# Varying a minibinder against a rotifer Apple domain-containing protein

The target was an Apple domain-containing protein from unclassified Rotaria, possibly a single domain of it.

Target sequence: MMMLLMVDSEFQYLNLSSQPLATNTVTNIRQCQMMCVIQEQCRTINFHESTNQCELFADTPGNGGVISTRFGTKAMVTIDGTRIPAG

Starting binder sequence: DKLKISFDPDSGIYVLQSKSDSNRKYAVGFDPEGGRYLLLVIDVNEDGTPKSLRAVYEISLDTFERIFELLQNDNDEELEAVLEELEAQQ

Computed backbone of the complex, before any changes:
């Protein structure tokens, strides 16, 4: 699974009632990325540097959500077609 | 056939889940920011989705190589013993 790192960026659902797959406290973006790799549905993450919060999302920008500018947050987004089921 | 093991070549992360213990997953990978190997222990829901991050261990190259060998041999009992030993040392 190849992911694009986006500095000072945040993934947000267009539908405000949509929820992340999981939210966890981690100490850096690598741990957040590792949490995403273990979750088969994960396609996008936000890492909030001020709170050490890692958010996992099943969707990518342009498919239910958008990337917005957010100082102090990093997003990683799956590059289309690079996350496939094992096998 | 005690472990489900997957490797993500783009990120270099190994993911392990015991078929006999549905409460836990592990992730092993190198952290270039810290210049060290990491082991994440993750509590999971019954459907296999992450529930919470239980522990993060910074592991030595020797410990990573031991874990890698155990992964290749599908030896989850000895892998669990290694993880328990790490927890006791830290």
């Amino acid at each position: 699974m190849m992911m694009l790192l986006m500095v000072d960026s945040e993934f947000q659902y267009l539908n405000l009632s949509s929820q992340p797959l999981a939210t966890n406290t981690v100490t850096n973006i690598r741990q957040c990325q590792m949490m995403c790799v273990i979750q088969e549905q994960c396609r996008t993450i936000n890492f909030h540097e001020s709170t050490n919060q890692c958010e996992l999302f099943a969707d990518t920008p342009g498919n239910g959500g958008v990337i917005s500018t957010r100082f102090g947050t990093k997003a990683m987004v799956t590059i289309d077609g690079t996350r496939i089921p094992a096998g | 056939d005690k472990l489900k093991i997957s490797f993500d070549p783009d990120s270099g992360i190994y993911v392990l889940q015991s078929k006999s213990d549905s409460n836990r997953k592990y992730a092993v990978g190198f952290d270039p920011e810290g210049g060290r190997y990491l082991l994440l222990v993750i509590d999971v829901n019954e459907d296999g989705t992450p529930k919470s991050l239980r522990a993060v261990y910074e592991i030595s190259l020797d410990t990573f190589e031991r874990i890698f060998e155990l992964l290749q041999n599908d030896n989850d009992e000895e892998l669990e013993a290694v993880l328990e030993e790490l927890e006791a040392q830290q």

Every structure and outcome here was computed rather than measured, with binding predicted from a model's score for the interface.

## The strands facing the target helix

The first variant gave the binder glutamate in place of Ile13 and arginine in place of Thr49, and was inferior to the starting design by the score. Ile13, on strand 2, had rested against the target's helical Arg30, Met34 and Val37, while loop residue Thr49 met target Gln39. The variant could not be placed reliably, perhaps because a charge suited that largely nonpolar helix patch poorly.

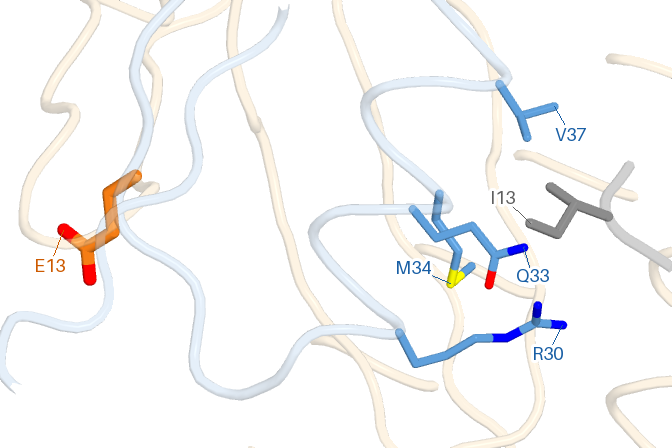
Glutamate at 13 (new side chain orange, old gray), laid onto the earlier pose near target Arg30, Met34 and Val37 (blue). Each close-up shows one of several predicted models, with close polar atoms joined by dashes; the text goes by what most predictions agree on, which may be fewer bonds.

Alanine in place of Val15, with isoleucine in place of Phe30, also scored as inferior. Val15 had covered target Val37 and Ile38 from strand 2, and Phe30, on strand 3, had hydrogen-bonded through its backbone to target Arg30. No dependable pose emerged, but alanine would be expected to cover less hydrophobic surface.

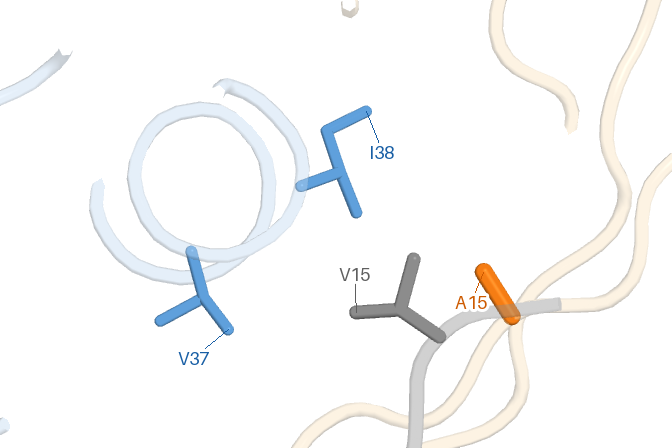
Alanine at 15, overlaid on the earlier pose beside target Val37 and Ile38.

## The first loop and its neighbours

Tyrosines in place of Asp8 and Asp10, with methionine in place of Ala27, gave an inferior score. Both aspartates, on strand 1 and the following loop, had hydrogen-bonded to the backbone of target Met1. Ala27, on strand 3, had grazed target Met34 and Ile38. With the new pose uncertain, no single change could be blamed.

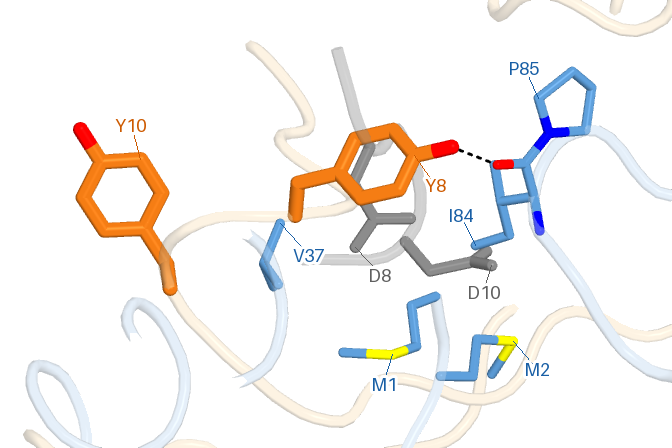
Tyrosines at 8 and 10, with target Met1, Met2 and Val37.

The next variant carried arginine in place of Ser11, isoleucine in place of Gly29 and tyrosine in place of Thr49, and proved inferior. Ser11 had made a backbone hydrogen bond to target Arg30, and Gly29 lay just within reach of target Arg30 and Met34. All three replacements were larger, so crowding may explain why no clear pose was found.

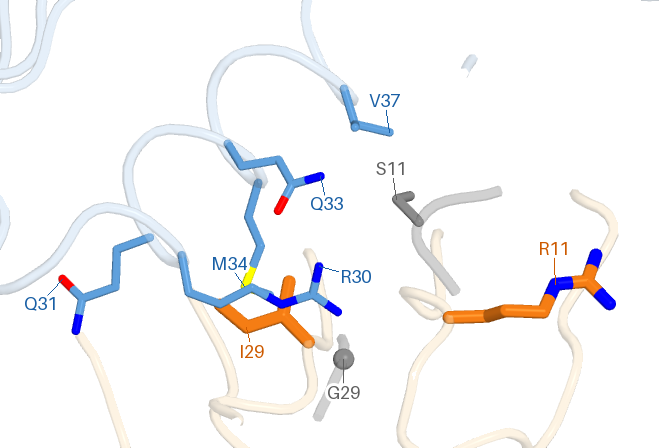
Arginine at 11 and isoleucine at 29, set on the earlier pose near target Arg30, Gln33 and Met34.

Serine in place of Asp10, tyrosine in place of Ser11 and isoleucine in place of Phe30 were together inferior by the score. These positions had supplied one hydrogen bond to target Met1 and two to target Arg30. Backbone bonds can survive substitution, but only if the chain keeps its position, and here its placement was unresolved.

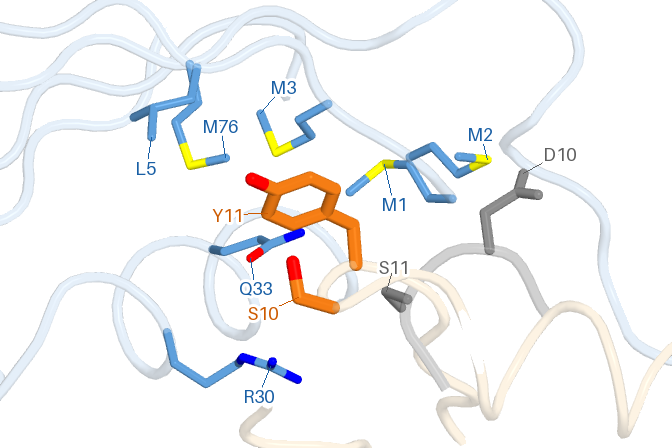
Serine at 10 and tyrosine at 11, with target Met1, Met2, Arg30 and Gln33.

## Around target Ile38 and Gln39

With glycine in place of Phe30 and methionine in place of Pro50, the score was inferior. Pro50 had sat in a loop against target Ile38 and Gln39. Both changes give the backbone more freedom, a possible reason why the model settled on no pose.

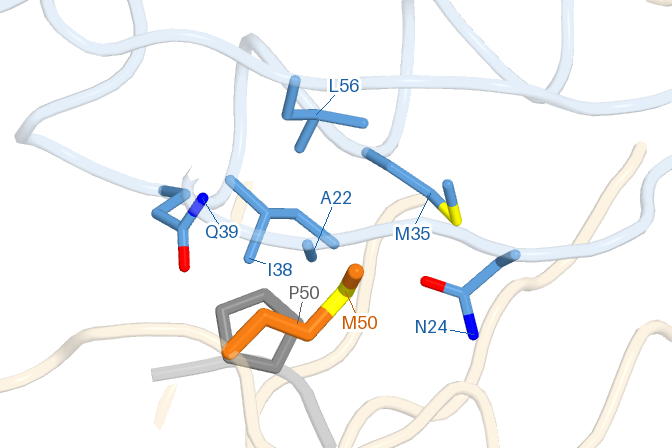
Methionine at 50, with target Met35, Ile38, Gln39 and Leu56.

Phenylalanine in place of Tyr26 and leucine in place of Ile42 made an inferior variant. Tyr26, on strand 3, had no regular partner on the target, whereas Ile42, on strand 4, lay against target Met35 and Ile38. The contacts did not explain why such conservative changes left the pose in doubt.

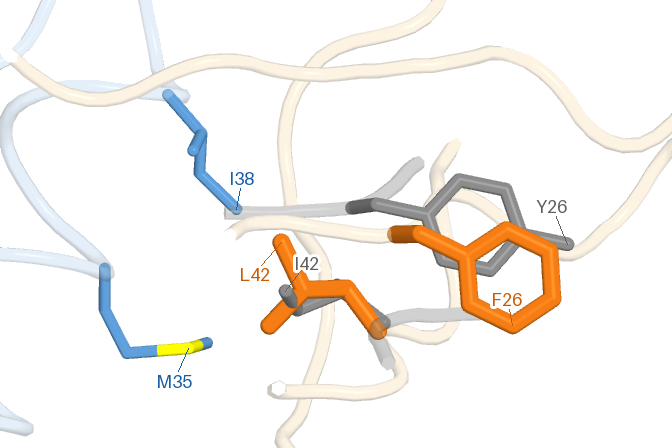
Phenylalanine at 26 and leucine at 42, superimposed on the earlier pose with target Met35 and Ile38.

Arginine in place of Lys25, with glutamine in place of Ala27, was inferior by the score. From strand 3, Lys25 had hydrogen-bonded to the backbone of target Ile38. Arginine offers such bonds in a different geometry, and glutamine needs more room than alanine. Either might have mattered, but there was no trustworthy pose to check.

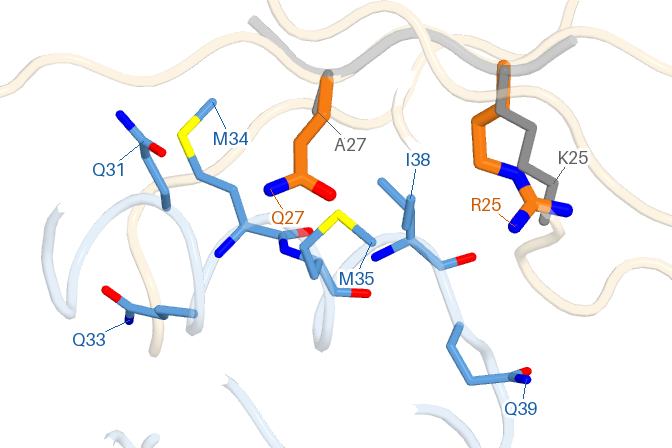
Arginine at 25 and glutamine at 27, placed on the earlier pose near target Met34, Ile38 and Gln39.

Alanine in place of Leu40 and isoleucine in place of Thr49 produced a superior score. Leu40, on strand 4, had pressed against target Met34 and Met35, whereas alanine only brushed Met34. Ile49 kept the contact with target Gln39. Elsewhere, binder Ile13 reached target Gln33, binder Leu53 reached target Val26, and the backbone of binder Asp47 hydrogen-bonded to target Gln39.

Removing bulk may have let the sheet settle against the helix, although neither change was tested alone. Both were carried forward as the running best.

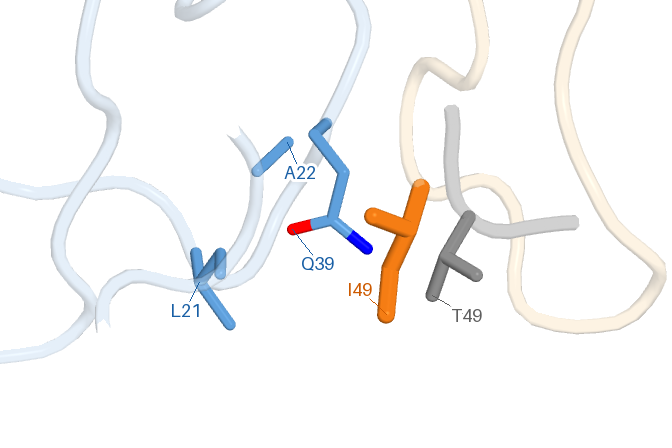
Isoleucine at 49, with target Leu21, Ala22 and Gln39.

## The loops flanking the sheet

Aspartate in place of Pro32 and asparagine in place of Asp47 were far inferior to the running best. Pro32 had only skimmed target Arg30, and Asp47 had bonded to target Gln39 through its backbone. The pose became unreliable, possibly through altered loop shapes, since neither side chain had contributed much direct contact.

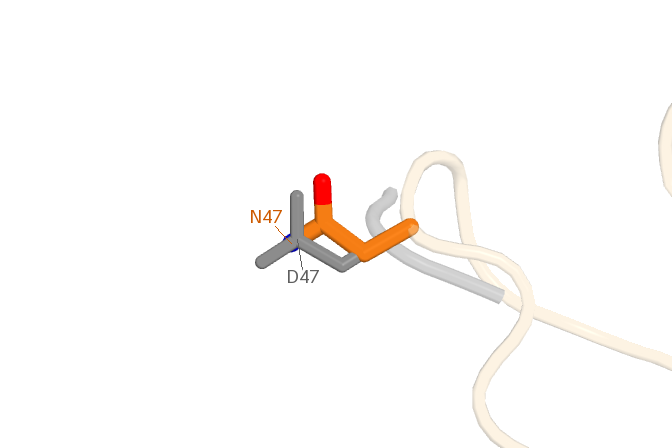
Asparagine at 47, with no target residue near enough to draw.

Tyrosine in place of Asp10, threonine in place of Ser11 and leucine in place of Ala27 gave a far inferior score. In the running best, Asp10 hydrogen-bonded to the backbone of target Met1 and Met2, Ser11 bonded to target Arg30, and Ala27 now fitted against target Met34. Leucine may have overfilled that space, though the uncertain pose could not confirm it.

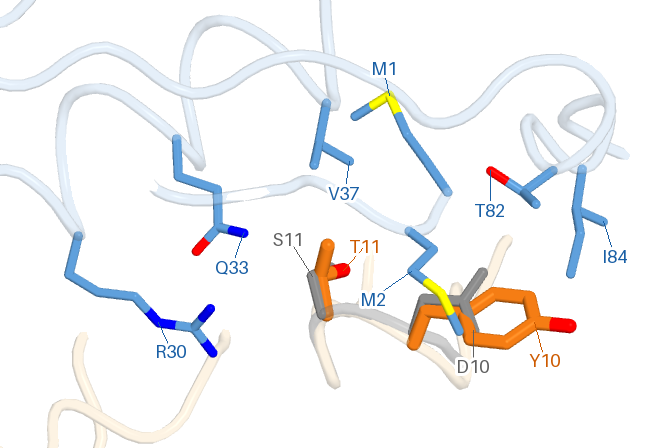
Tyrosine at 10 and threonine at 11, with target Met1, Met2, Arg30, Gln33 and Val37.

A variant with isoleucine in place of Phe30, phenylalanine in place of Pro32 and proline in place of Ile49 was far inferior too. The first two positions had bordered target Arg30, and the third target Gln39. Removing one proline and adding another could have reshaped both loops, and the model found no convincing arrangement.

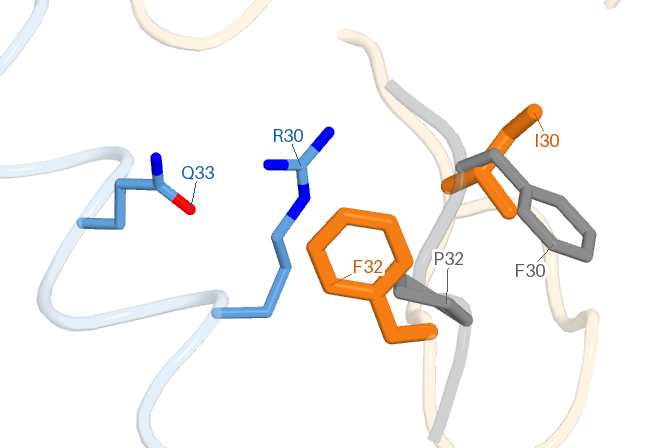
Isoleucine at 30 and phenylalanine at 32, laid onto the earlier pose near target Arg30 and Gln33.

Leucine in place of Ala27, this time with aspartate in place of Gly34, was far inferior by the score and had no secure pose. Binder Gly34 lay in a loop without lasting target contact. Every enlargement of Ala27 had now accompanied a loss, suggesting little room beside target Met34, though other changes were always present.

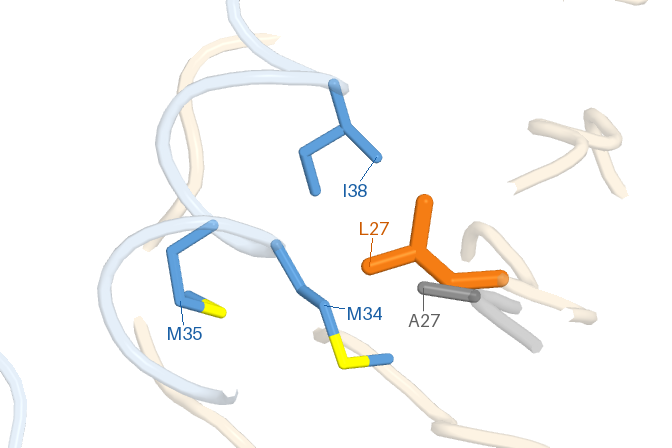
Leucine at 27, with target Met34, Met35 and Ile38.

Lysine in place of Ser6 and isoleucine in place of Pro50 scored as far inferior. Ser6, on strand 1, had made no consistent contact, but Pro50 had come to nestle among target Met35, Ile38, Gln39 and Leu56. As with methionine earlier, the pose was doubtful, hinting that proline's compact ring mattered beyond its hydrophobicity.

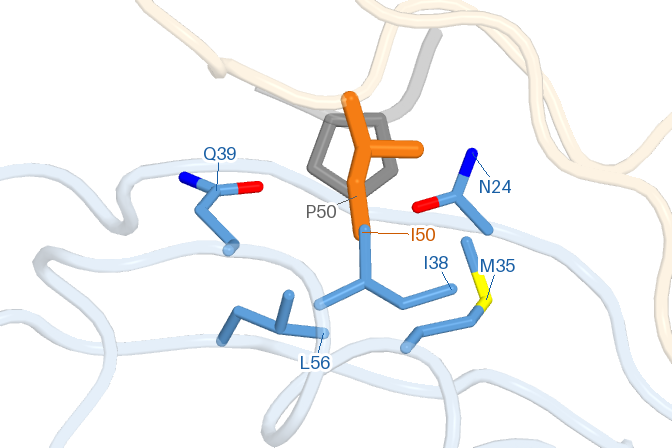
Isoleucine at 50, with target Met35, Ile38, Gln39 and Leu56.

## Around the target's N-terminus and Arg30

Tyrosine in place of Asp10 and threonine in place of Ser11, now with lysine in place of Glu46, were far superior by the score. Tyr10 gave up aspartate's hydrogen bonds but lay against target Met1 and Met2, whose sulfur-containing side chains suit an aromatic ring. Thr11 kept the backbone bond to target Arg30 and added contacts with target Gln33 and Val37, plausibly through its extra methyl group. Loop position 46 had no stable target contact before or after.

The same pair at 10 and 11 had fared badly alongside Leu27. That cast further suspicion on the leucine, although Lys46 might also have helped indirectly. All three changes entered the running best.

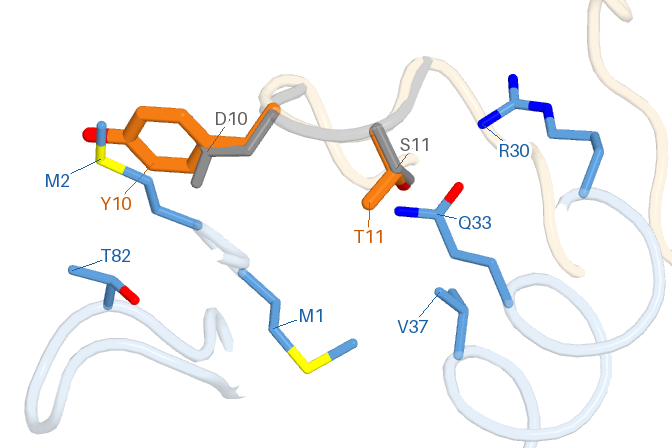
Tyrosine at 10 and threonine at 11, beside target Met1, Met2, Arg30, Gln33 and Val37.

Tryptophan in place of Tyr10, with glutamine in place of Leu53, was far inferior. Leu53, on strand 5, had covered target Val26 and Met35, a nonpolar pair that would suit an amide poorly. The larger ring might also have fitted badly beside target Met1 and Met2. No firm pose distinguished these explanations.

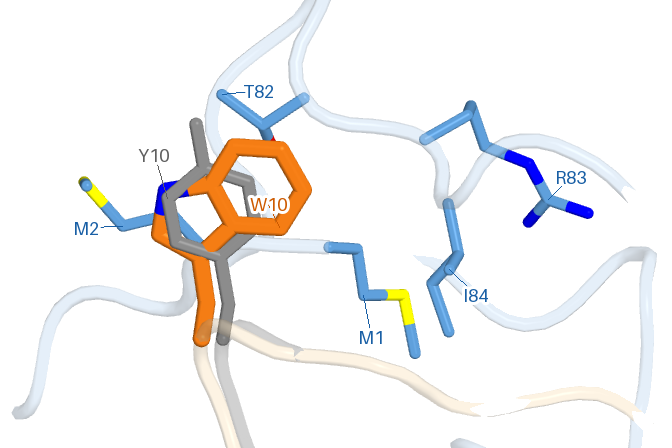
Tryptophan at 10, with target Met1, Met2 and Ile84.

The score was far inferior with tryptophan in place of Asp8 and glutamine in place of Lys51. Asp8 had hydrogen-bonded to the backbone of target Met1, and the backbone of Lys51, on strand 5, to target Asn24. The new pose was indeterminate. Like tyrosine before it, tryptophan at 8 removed a small carboxylate that may have anchored the target's terminus.

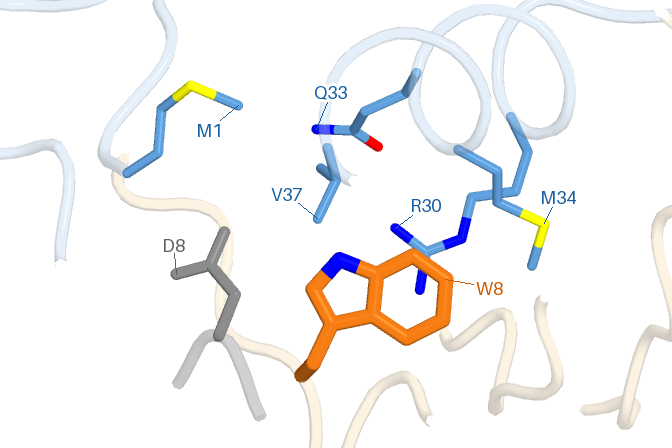
Tryptophan at 8, overlaid on the earlier pose near target Met1 and Val37.

Alanine in place of Ser6, lysine in place of Ile13 and alanine in place of Leu53 made a far inferior variant that could not be positioned with confidence. Ser6 still lacked a regular partner, but Ile13 had spanned target Arg30, Gln33, Met34 and Val37, and Leu53 had covered target Val26 and Met35. Charges of both signs at 13 had now accompanied losses, consistent with a preference for hydrophobic packing.

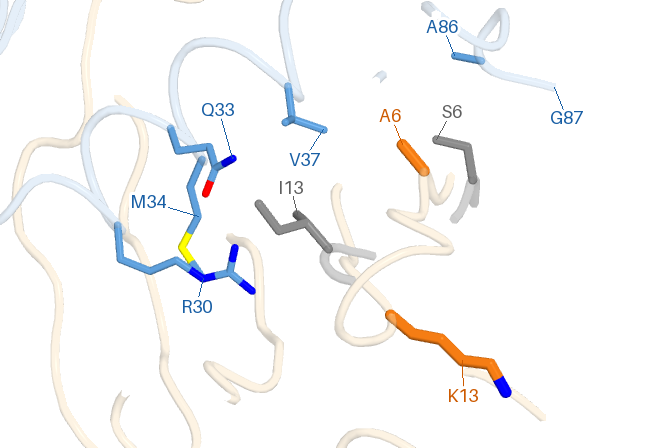
Alanine at 6 and lysine at 13, set on the earlier pose with target Arg30, Met34, Val37 and Ala86.

Tyrosine in place of Phe30 and leucine in place of Glu80 were superior by the score, and both were kept. Tyr30 preserved the backbone bond to target Arg30, while position 80, in binder helix 2, remained without persistent target contact. The contacts did not explain the gain. Unlike isoleucine or glycine, tyrosine retained an aromatic ring, which may support the binder's own fold.

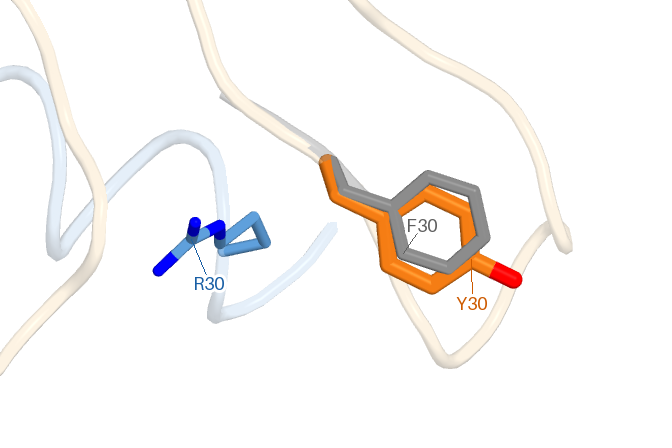
Tyrosine at 30, with target Arg30.

## What the target wants from a binder

That variant was the best overall, far superior to the start by the score, with a confidently predicted interface. It carried Tyr10, Thr11, Tyr30, Ala40, Lys46, Ile49 and Leu80.

Final binder sequence: DKLKISFDPYTGIYVLQSKSDSNRKYAVGYDPEGGRYLLAVIDVNKDGIPKSLRAVYEISLDTFERIFELLQNDNDEELLAVLEELEAQQ

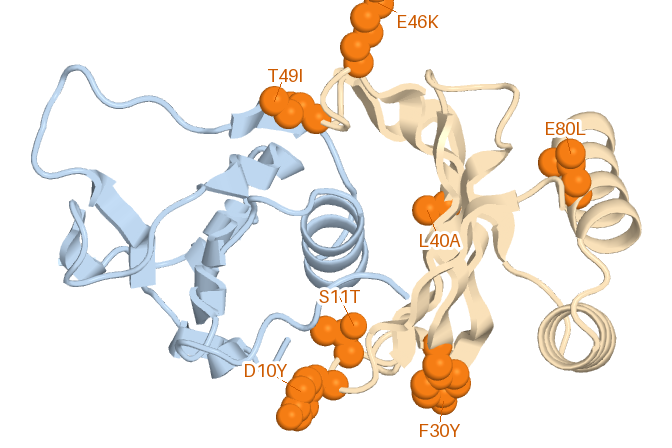
The final complex, with the target pale blue, the binder pale orange and side chains that differ from the start as orange spheres.

The predictions favor a close hydrophobic fit along the target helix from Arg30 to Ile38. Binder Ile13 and Val15 covered the side bearing target Val37, while Ile42, Pro50 and Leu53 gathered around target Met35. Alanine suited binder positions 27 and 40, near target Met34. Toward the target's N-terminus, the favored combination was Asp8 for hydrogen bonding, Tyr10 against the two methionines and a compact Thr11 against the helix.

Hydrogen bonds bordered this patch. The backbones of binder Thr11 and Tyr30 met target Arg30, and those of Asp47 and Lys51 met target Gln39 and Asn24, respectively. Binder Asp31 bonded to target Asn28, and Lys25 to the backbone of target Ile38, with Ile49 resting on target Gln39.

The predictions argue against a charge at binder position 13, bulk at 8 or 27, a small or polar residue at 53, a non-aromatic residue at 30, and replacing Pro50. Because every variant combined changes, these remain inferences about what improves predicted binding.